Student: The target is the molybdopterin synthase sulfur carrier subunit from Actinomycetes.

Target sequence: MSDAPAEPAGMQVTVRYFAAACAAAGAESETVVVPAGTTVAGLVDRLAVRGTRLATVLSRCSYLRGGIAVRDGATALRPGDTVDVLPPFAGG

Starting binder: PSEEEEEERFLEEALEAYRELEKAKEEGDEEAVQEAEFDLLVVFLRFMRRFGAKKLGELLEKAEENGMPPSVFEALGSQFSELIRRYAEEEAAQ

Backbone model:
Amino acid sequence: MSDAPAEPAGMQVTVRYFAAACAAAGAESETVVVPAGTTVAGLVDRLAVRGTRLATVLSRCSYLRGGIAVRDGATALRPGDTVDVLPPFAGG
Amino acid sequence: PSEEEEEERFLEEALEAYRELEKAKEEGDEEAVQEAEFDLLVVFLRFMRRFGAKKLGELLEKAEENGMPPSVFEALGSQFSELIRRYAEEEAAQ
Repeated sequence: MSDAPAEPAGMQVTVRYFAAACAAAGAESETVVVPAGTTVAGLVDRLAVRGTRLATVLSRCSYLRGGIAVRDGATALRPGDTVDVLPPFAGG
Repeated sequence: PSEEEEEERFLEEALEAYRELEKAKEEGDEEAVQEAEFDLLVVFLRFMRRFGAKKLGELLEKAEENGMPPSVFEALGSQFSELIRRYAEEEAAQ
């Protein structure tokens, strides 16, 4: 169990939180190690496990991967990717 | 297409996203509101990456002339400005 697959072969991604997502996460950014093949949706699911407040905020967020809109959560992550977590805007 | 034609297409995309935002607000469709706001942000981000931050100011002026209130951009402003800053810093660090 302690030697789960892909631990050293996992990939690092940087998650950057904005506005309400930053407040809910308690950080402006973090580095997360995920298994190779993890999608944006998979990453979000992993983050949501940390707590109900963060999970609720993430369910309403939009995402950029490397500055490109994520329209399909099945989008695969690559090592070194940055994912921006953008909650709904105030609108005005 | 010329750069001027590309710039005009970006303006049309921005105004379309703005009109969808207004429609979604009138209908009370929160999901559509979020989608239109994100689309607008993406149009502005794509424009900035293609033409630079100075040209983005010109695009916003044209959008205002075509009925998009400055308050729309101001509401996006701090989150969008921070996003732009971080991408610009990331590119400079590479």

All structures and effects discussed here come from comparing computer predictions, and none is measured.

What does the first round, V42Q in the binder, do?

Tutor: It is predicted to destabilize the complex severely. V42, on helix 2, rests against target A69, and with glutamine there the binder has no reliable placement. The spot may suit a compact, nonpolar side chain better than a long, polar one. The starting binder remains the working design.

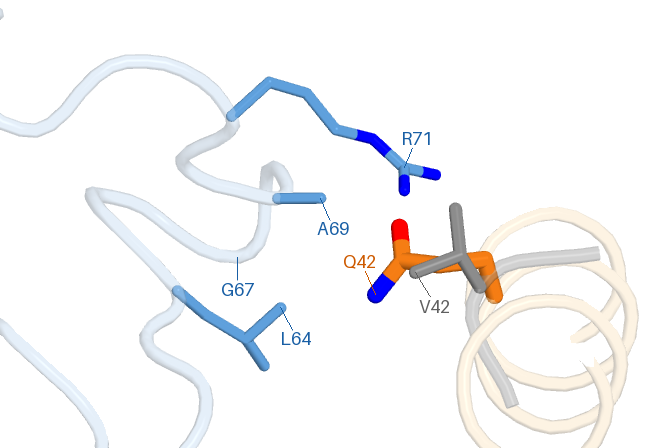
V42Q beside target L64, G67, A69 and R71, with the old side chain gray, the new one orange and target residues blue. Each close-up shows one of several predicted models, with close polar atoms joined by dashes; the description keeps to bonds found in a majority of the models.

Student: What about A75T/L83W/R86D?

Tutor: That underperforms badly in silico and is dropped. Originally, binder A75 grazes target G92, while on helix 5, L83 nestles against target F18, L64 and D84, and R86 lies against target R16 and F18. The variant cannot be placed with confidence. Tryptophan may be too bulky at 83, but no single change can be blamed.

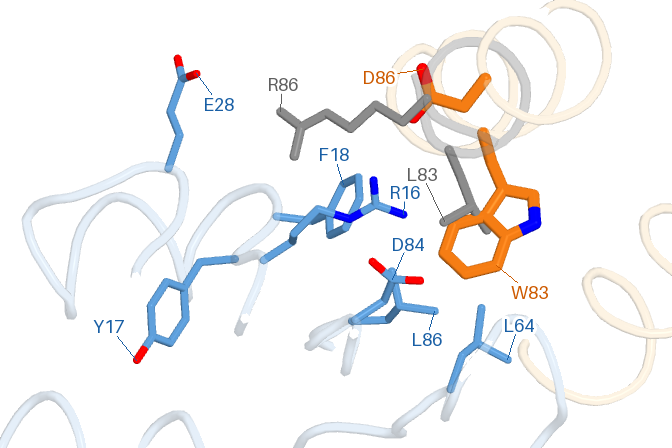
L83W/R86D overlaid on the earlier design's pose, near target R16, F18, L64 and D84.

Student: How does Q34S/L45D/Y87S fare?

Tutor: It is computed to be highly unfavorable. In the working design, Q34 hydrogen-bonds to target S62 and the R60 backbone, L45 skims target L64 and G67, and Y87 hydrogen-bonds to target D84 and the G67 backbone. The serines may be too short to reach those partners, and aspartate brings charge near a nonpolar side chain. With no dependable structure for the variant, these remain guesses.

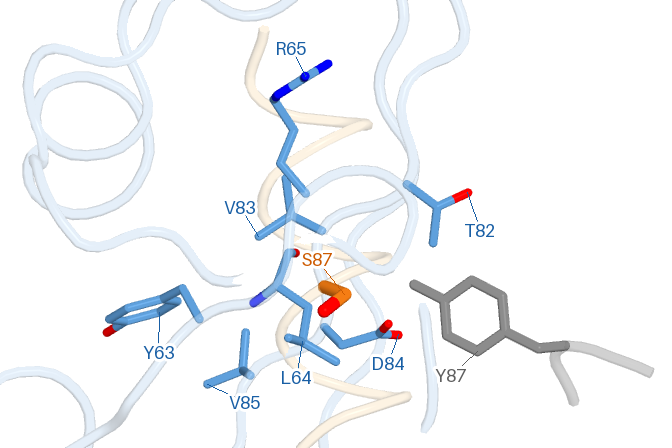
Y87S superimposed on the earlier design's pose, with target Y63, L64, R65 and D84.

Student: And R49K?

Tutor: Predicted affinity is essentially unchanged, so arginine stays. Either side chain at this helix 2 position only brushes the target's G66–G67 loop, and both are positive. Binder R86 gains a salt bridge to target E28, without evident benefit.

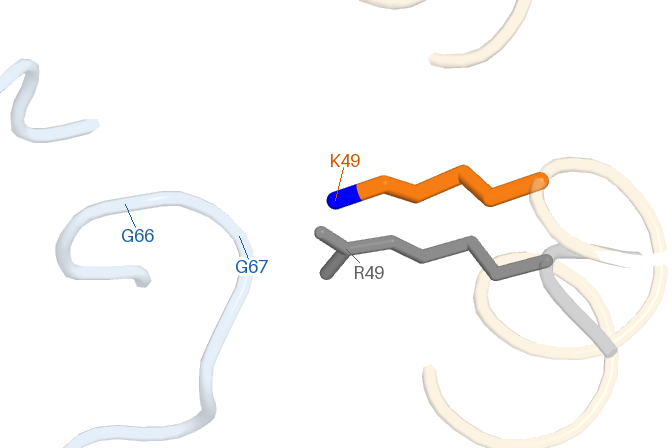
R49K next to target G66 and G67.

Student: What happens with E37Y?

Tutor: It is expected to enhance affinity greatly, and it joins the working design. Both residues, on helix 2, lean on F89 in the target's tail, but an aromatic ring plausibly makes a better partner for phenylalanine than a carboxylate does. Other contacts shift too. Binder Q34 moves its hydrogen bond from the backbone of target R60 to that of F89, and binder R49 gains one to the target's G66 backbone, although binder L41 loses touch with target F89.

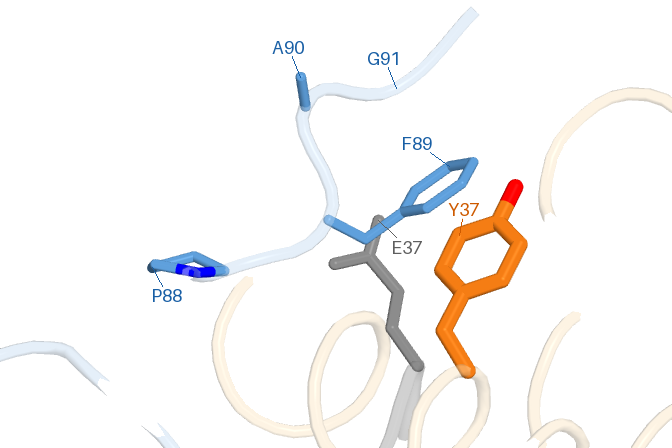
E37Y alongside target P88, F89, A90 and G91.

Student: Where does D39E/R49E lead?

Tutor: It underperforms the working design by a wide margin in silico. Binder position 39 keeps its salt bridge to target R71, but E49 loses arginine's hydrogen bond to the target's G66 backbone, which glutamate cannot donate. Binder F38 also parts from target R71, and binder Y87 from target L64. Either change could be responsible, and neither is kept.

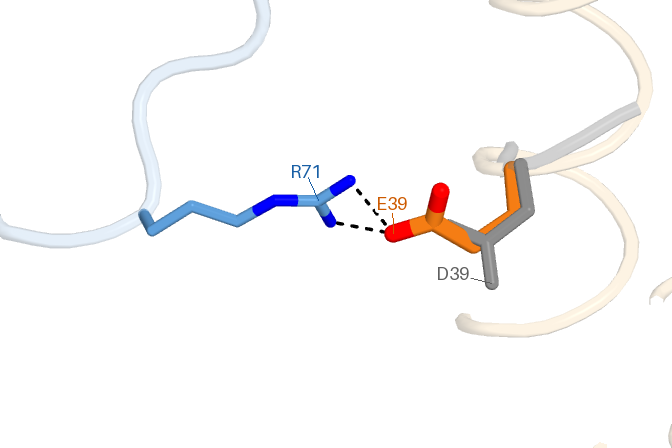
D39E with target R71.

Student: What does E7Q/L76M/S81F do?

Tutor: The trio is computed to be favorable and is carried forward. Binder positions 7 and 81 have no lasting contact with the target before or after, and M76, on helix 4, touches target F89 more lightly than leucine does. Meanwhile binder L41 settles against target L86 and F89, and binder L45 against target G67, while binder Q79 loses hydrogen bonds to the tail. Helix 2 may sit more snugly, but the credit cannot be divided.

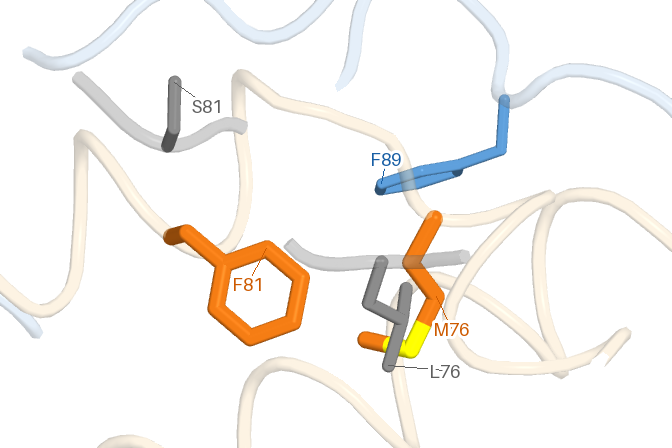
L76M/S81F, shown with target F89.

Student: How about Q34E/Y37K?

Tutor: A large reduction in affinity is expected, so the pair is discarded. E34 retains glutamine's contacts with target P88 and F89. K37 still lies against target F89, hydrogen-bonding to the backbone of G91 where tyrosine reaches G92. Farther off, binder L41 leaves target L86, binder L45 leaves target G67, and the backbone hydrogen bond between binder A75 and target A90 disappears. The cost may lie in this wider loosening.

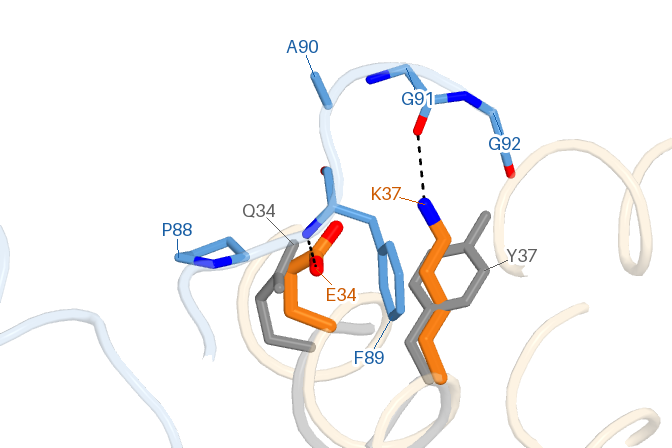
Q34E/Y37K beside the target stretch from P88 to G92.

Student: And the round with A53L/E91D?

Tutor: It is predicted to stabilize the complex, and both changes enter the working design. Neither position 53 on helix 3 nor position 91 on helix 5 holds a contact with the target, before or after. The contacts do not explain this gain.

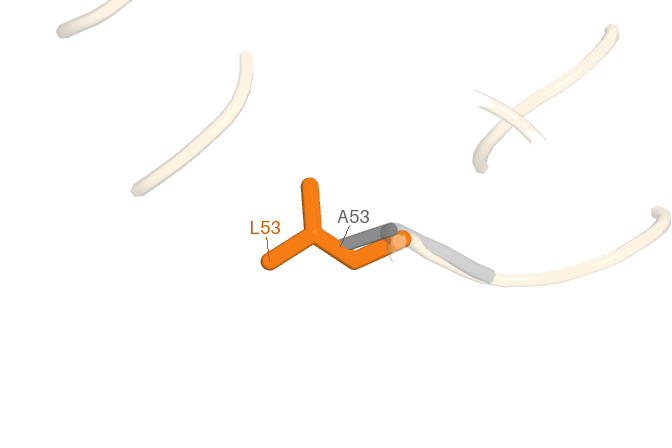
A53L, with no target residue near enough to draw.

Student: What comes of Q34N/Y37R?

Tutor: It underperforms in silico and is set aside. The shorter N34 keeps the hydrogen bond to the target's F89 backbone but no longer packs against that residue. R37 meets target F89 without covering G91 as tyrosine does, and binder A75 loses its backbone bond to target A90. Together they seem to hold the tail less closely.

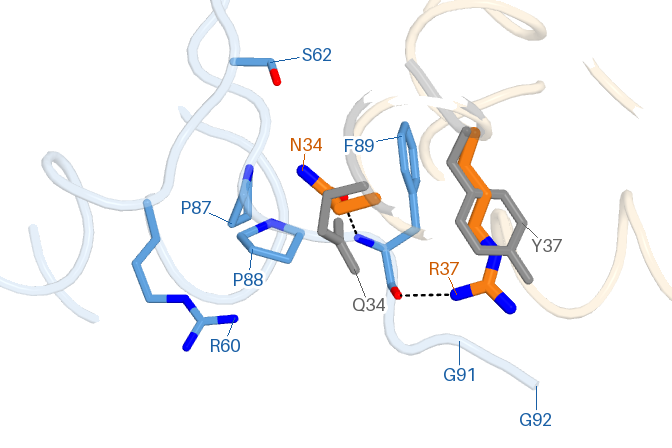
Q34N/Y37R near target P88, F89, G91 and G92.

Student: What does Y37A do by itself?

Tutor: It is expected to reduce affinity, so tyrosine stays. Alanine still touches target F89, but the contact with G91 is gone. As the only change, it suggests that the large ring contributes by spanning more of the tail than a methyl group can.

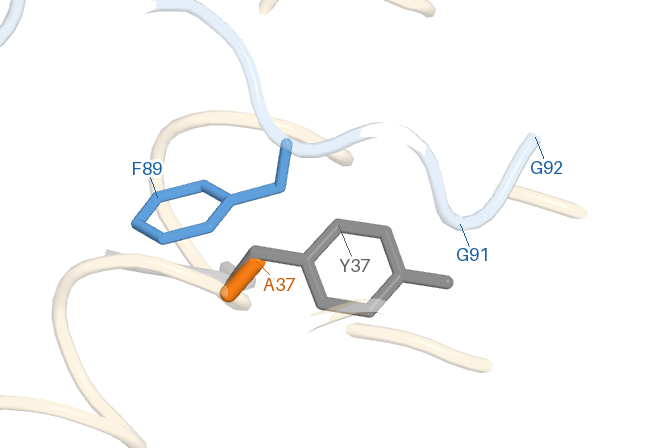
Y37A with target F89, G91 and G92.

Student: How does Q79R turn out?

Tutor: It is computed to be strongly unfavorable and is not kept. Q79, on helix 5, fits among target F18, P87 and F89 and hydrogen-bonds to the P87 backbone. Arginine adds a bond to the target's P88 backbone but gives up packing against P87, and binder A75 loses its bond to target A90. Added hydrogen bonding need not help, perhaps because a long, charged side chain fits poorly among these nonpolar rings.

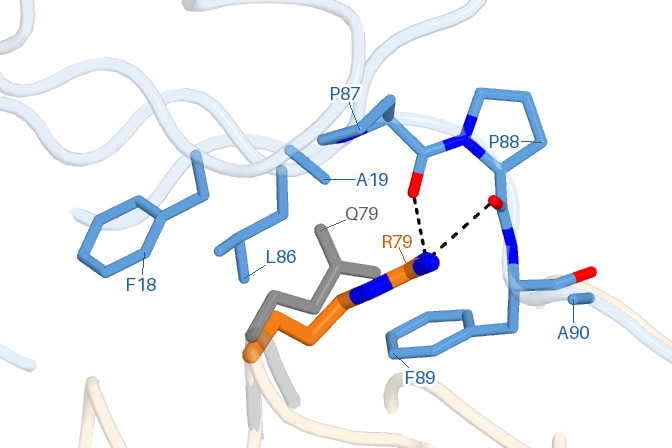
Q79R among target F18, P87, P88 and F89.

Student: What about F38I/L45F?

Tutor: The pair is predicted to destabilize the complex greatly, and the working design stands. F38, on helix 2, spreads across target S62, L64, A69, R71, L86 and F89, whereas isoleucine reaches only S62 and F89. F45 merely grazes target G67, where leucine sits closely, and binder L41 loses its packing as well. Removing the broad ring at 38 is a likely cause, though this round does not isolate it.

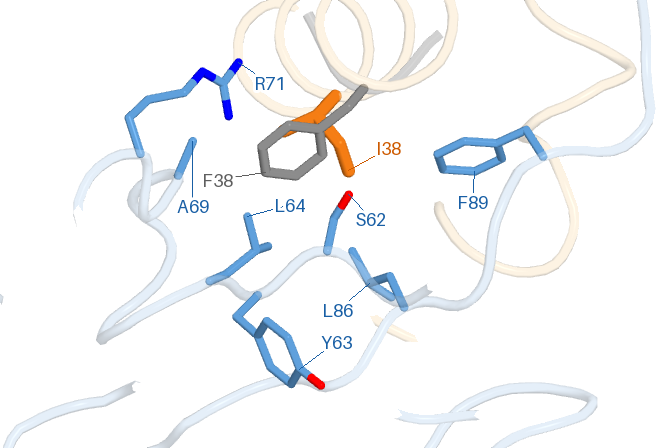
F38I facing target S62, L64, A69, R71, L86 and F89.

Student: And Y37Q/K55R?

Tutor: That is computed to be unfavorable and is left behind. Binder position 55, on helix 3, makes no sustained target contact either way. Q37 keeps target F89 but loses G91, and binder Q34 turns from target F89 back to the R60 backbone. This points tentatively to the missing tyrosine.

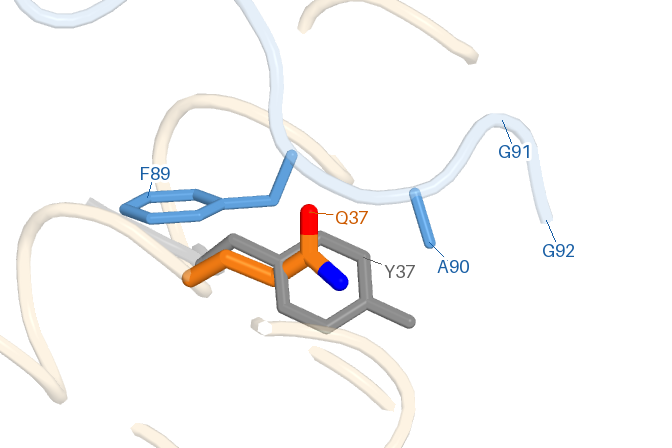
Y37Q next to target F89, A90, G91 and G92.

Student: What is the effect of Q79K?

Tutor: Affinity is expected to fall sharply, so glutamine stays. Lysine preserves the packing against target F18, P87 and F89 but lacks the hydrogen bond to the P87 backbone. Since arginine keeps that bond and also fares badly, their shared positive charge or extra length is the likelier problem.

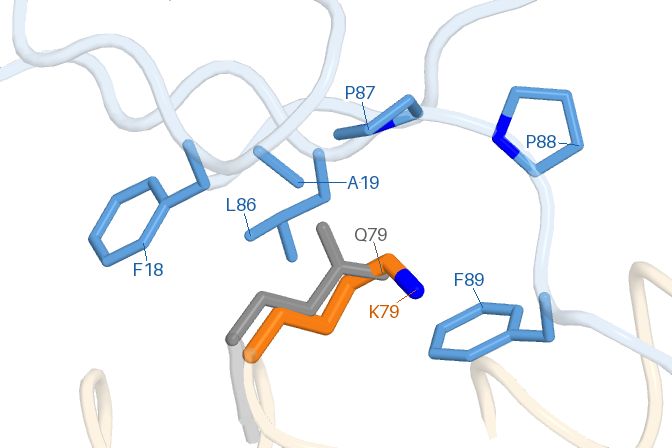
Q79K amid target F18, P87 and F89.

Student: How does Y37K/M76L/R86K compare?

Tutor: It performs about level with the working design in silico and is not adopted. K37 lies on target F89 and hydrogen-bonds to the G91 backbone, L76 regains close contact with target F89, and K86 stays against target R16 and F18. The backbone bond from binder A75 to target A90 is lost, so gains and losses may cancel. Lysine at 37 is tolerated in this company, which casts some suspicion on Q34E in the earlier pair.

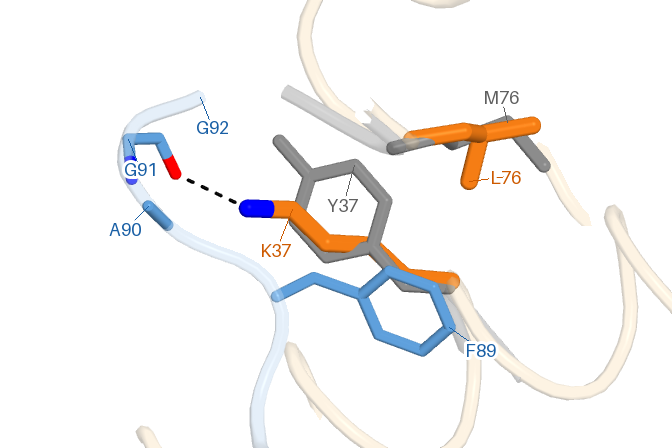
Y37K/M76L beside the target stretch from F89 to G92.

Student: What about Y37R alone?

Tutor: It is predicted to destabilize the complex, and tyrosine is retained. Arginine contacts target F89 and hydrogen-bonds to the G92 backbone, but tyrosine's packing against target G91 goes, along with binder A75's bond to target A90. A polar link to the tail's tip apparently does not make up for them.

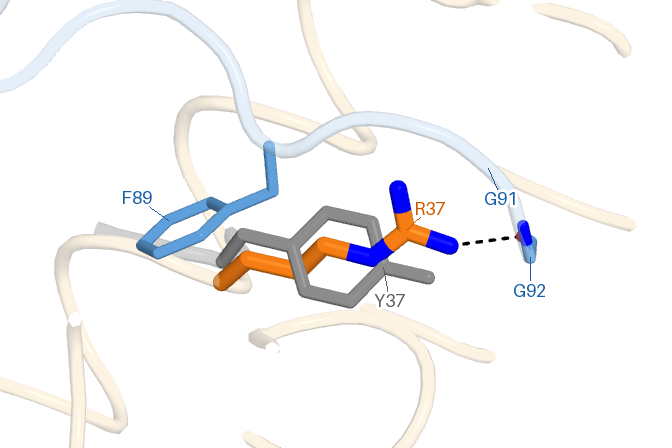
Y37R near target F89, G91 and G92.

Student: And R86K alone?

Tutor: It is computed to be about neutral, so arginine stays. Both side chains lie against target R16 and F18. Lysine avoids the close approach of like charges at target R16, yet gains nothing clear, suggesting that this repulsion costs little.

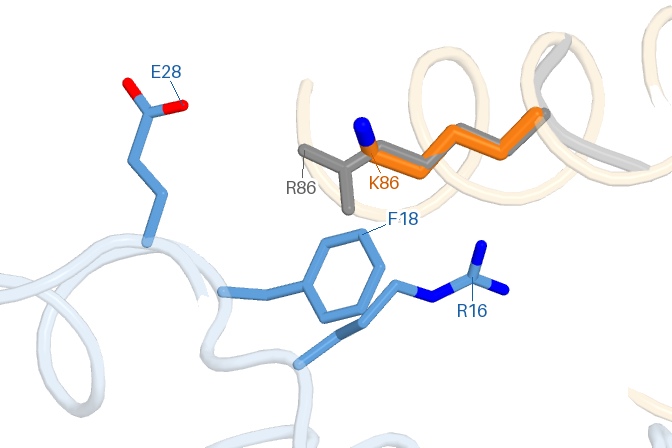
R86K with target R16, F18 and E28.

Student: Which design comes out best overall?

Tutor: The one carrying E7Q/E37Y/A53L/L76M/S81F/E91D, which far outperforms the starting binder in silico and has a confidently predicted interface.

Final sequence: PSEEEEQERFLEEALEAYRELEKAKEEGDEEAVQEAYFDLLVVFLRFMRRFGLKKLGELLEKAEENGMPPSVFEAMGSQFFELIRRYAEEDAAQ

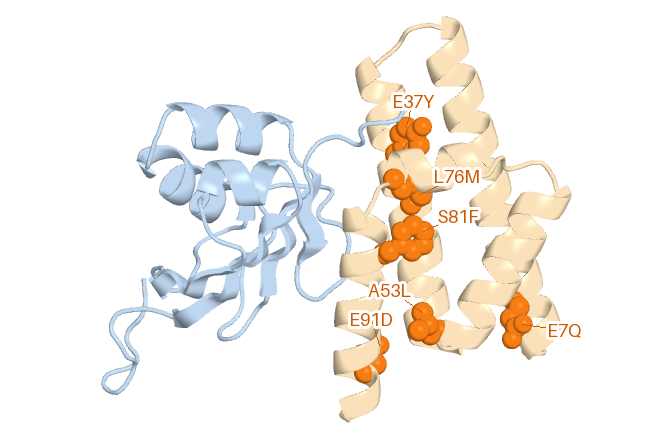
The whole final complex, with the target pale blue, the binder pale orange and side chains that differ from the start as orange spheres.

Student: So what does this target want from a binder?

Tutor: The predictions favor a binder that covers the target's exposed strand residues F18, L64 and L86 while cradling its tail around F89.

On binder helix 2, that means tyrosine at 37, the only gain traced to a single change, and a small nonpolar residue at 42. A broad aromatic ring at 38 and glutamine at 34 also appear preferred, though that evidence comes from combined changes. Binder L41 and L45 fill out the packing, D39 pairs with target R71, and binder R49 bonds to the target's G66 backbone.

On helix 4, the backbone of A75 pairs with target A90. On helix 5, the predictions favor neutral glutamine at 79 and, less certainly, leucine at 83 and a tyrosine at 87 that reaches target G67 and D84. Binder position 86 accepts arginine or lysine, and E90 forms a salt bridge with target R16.

The predictions argue against long, positive side chains at binder position 79, glutamine at 42, and alanine or arginine at 37. Every combination that introduces a new negative charge at 34, 45, 49 or 86 also fares poorly. Overall, they favor preserving close packing around the target's tail over trading it for an extra hydrogen bond.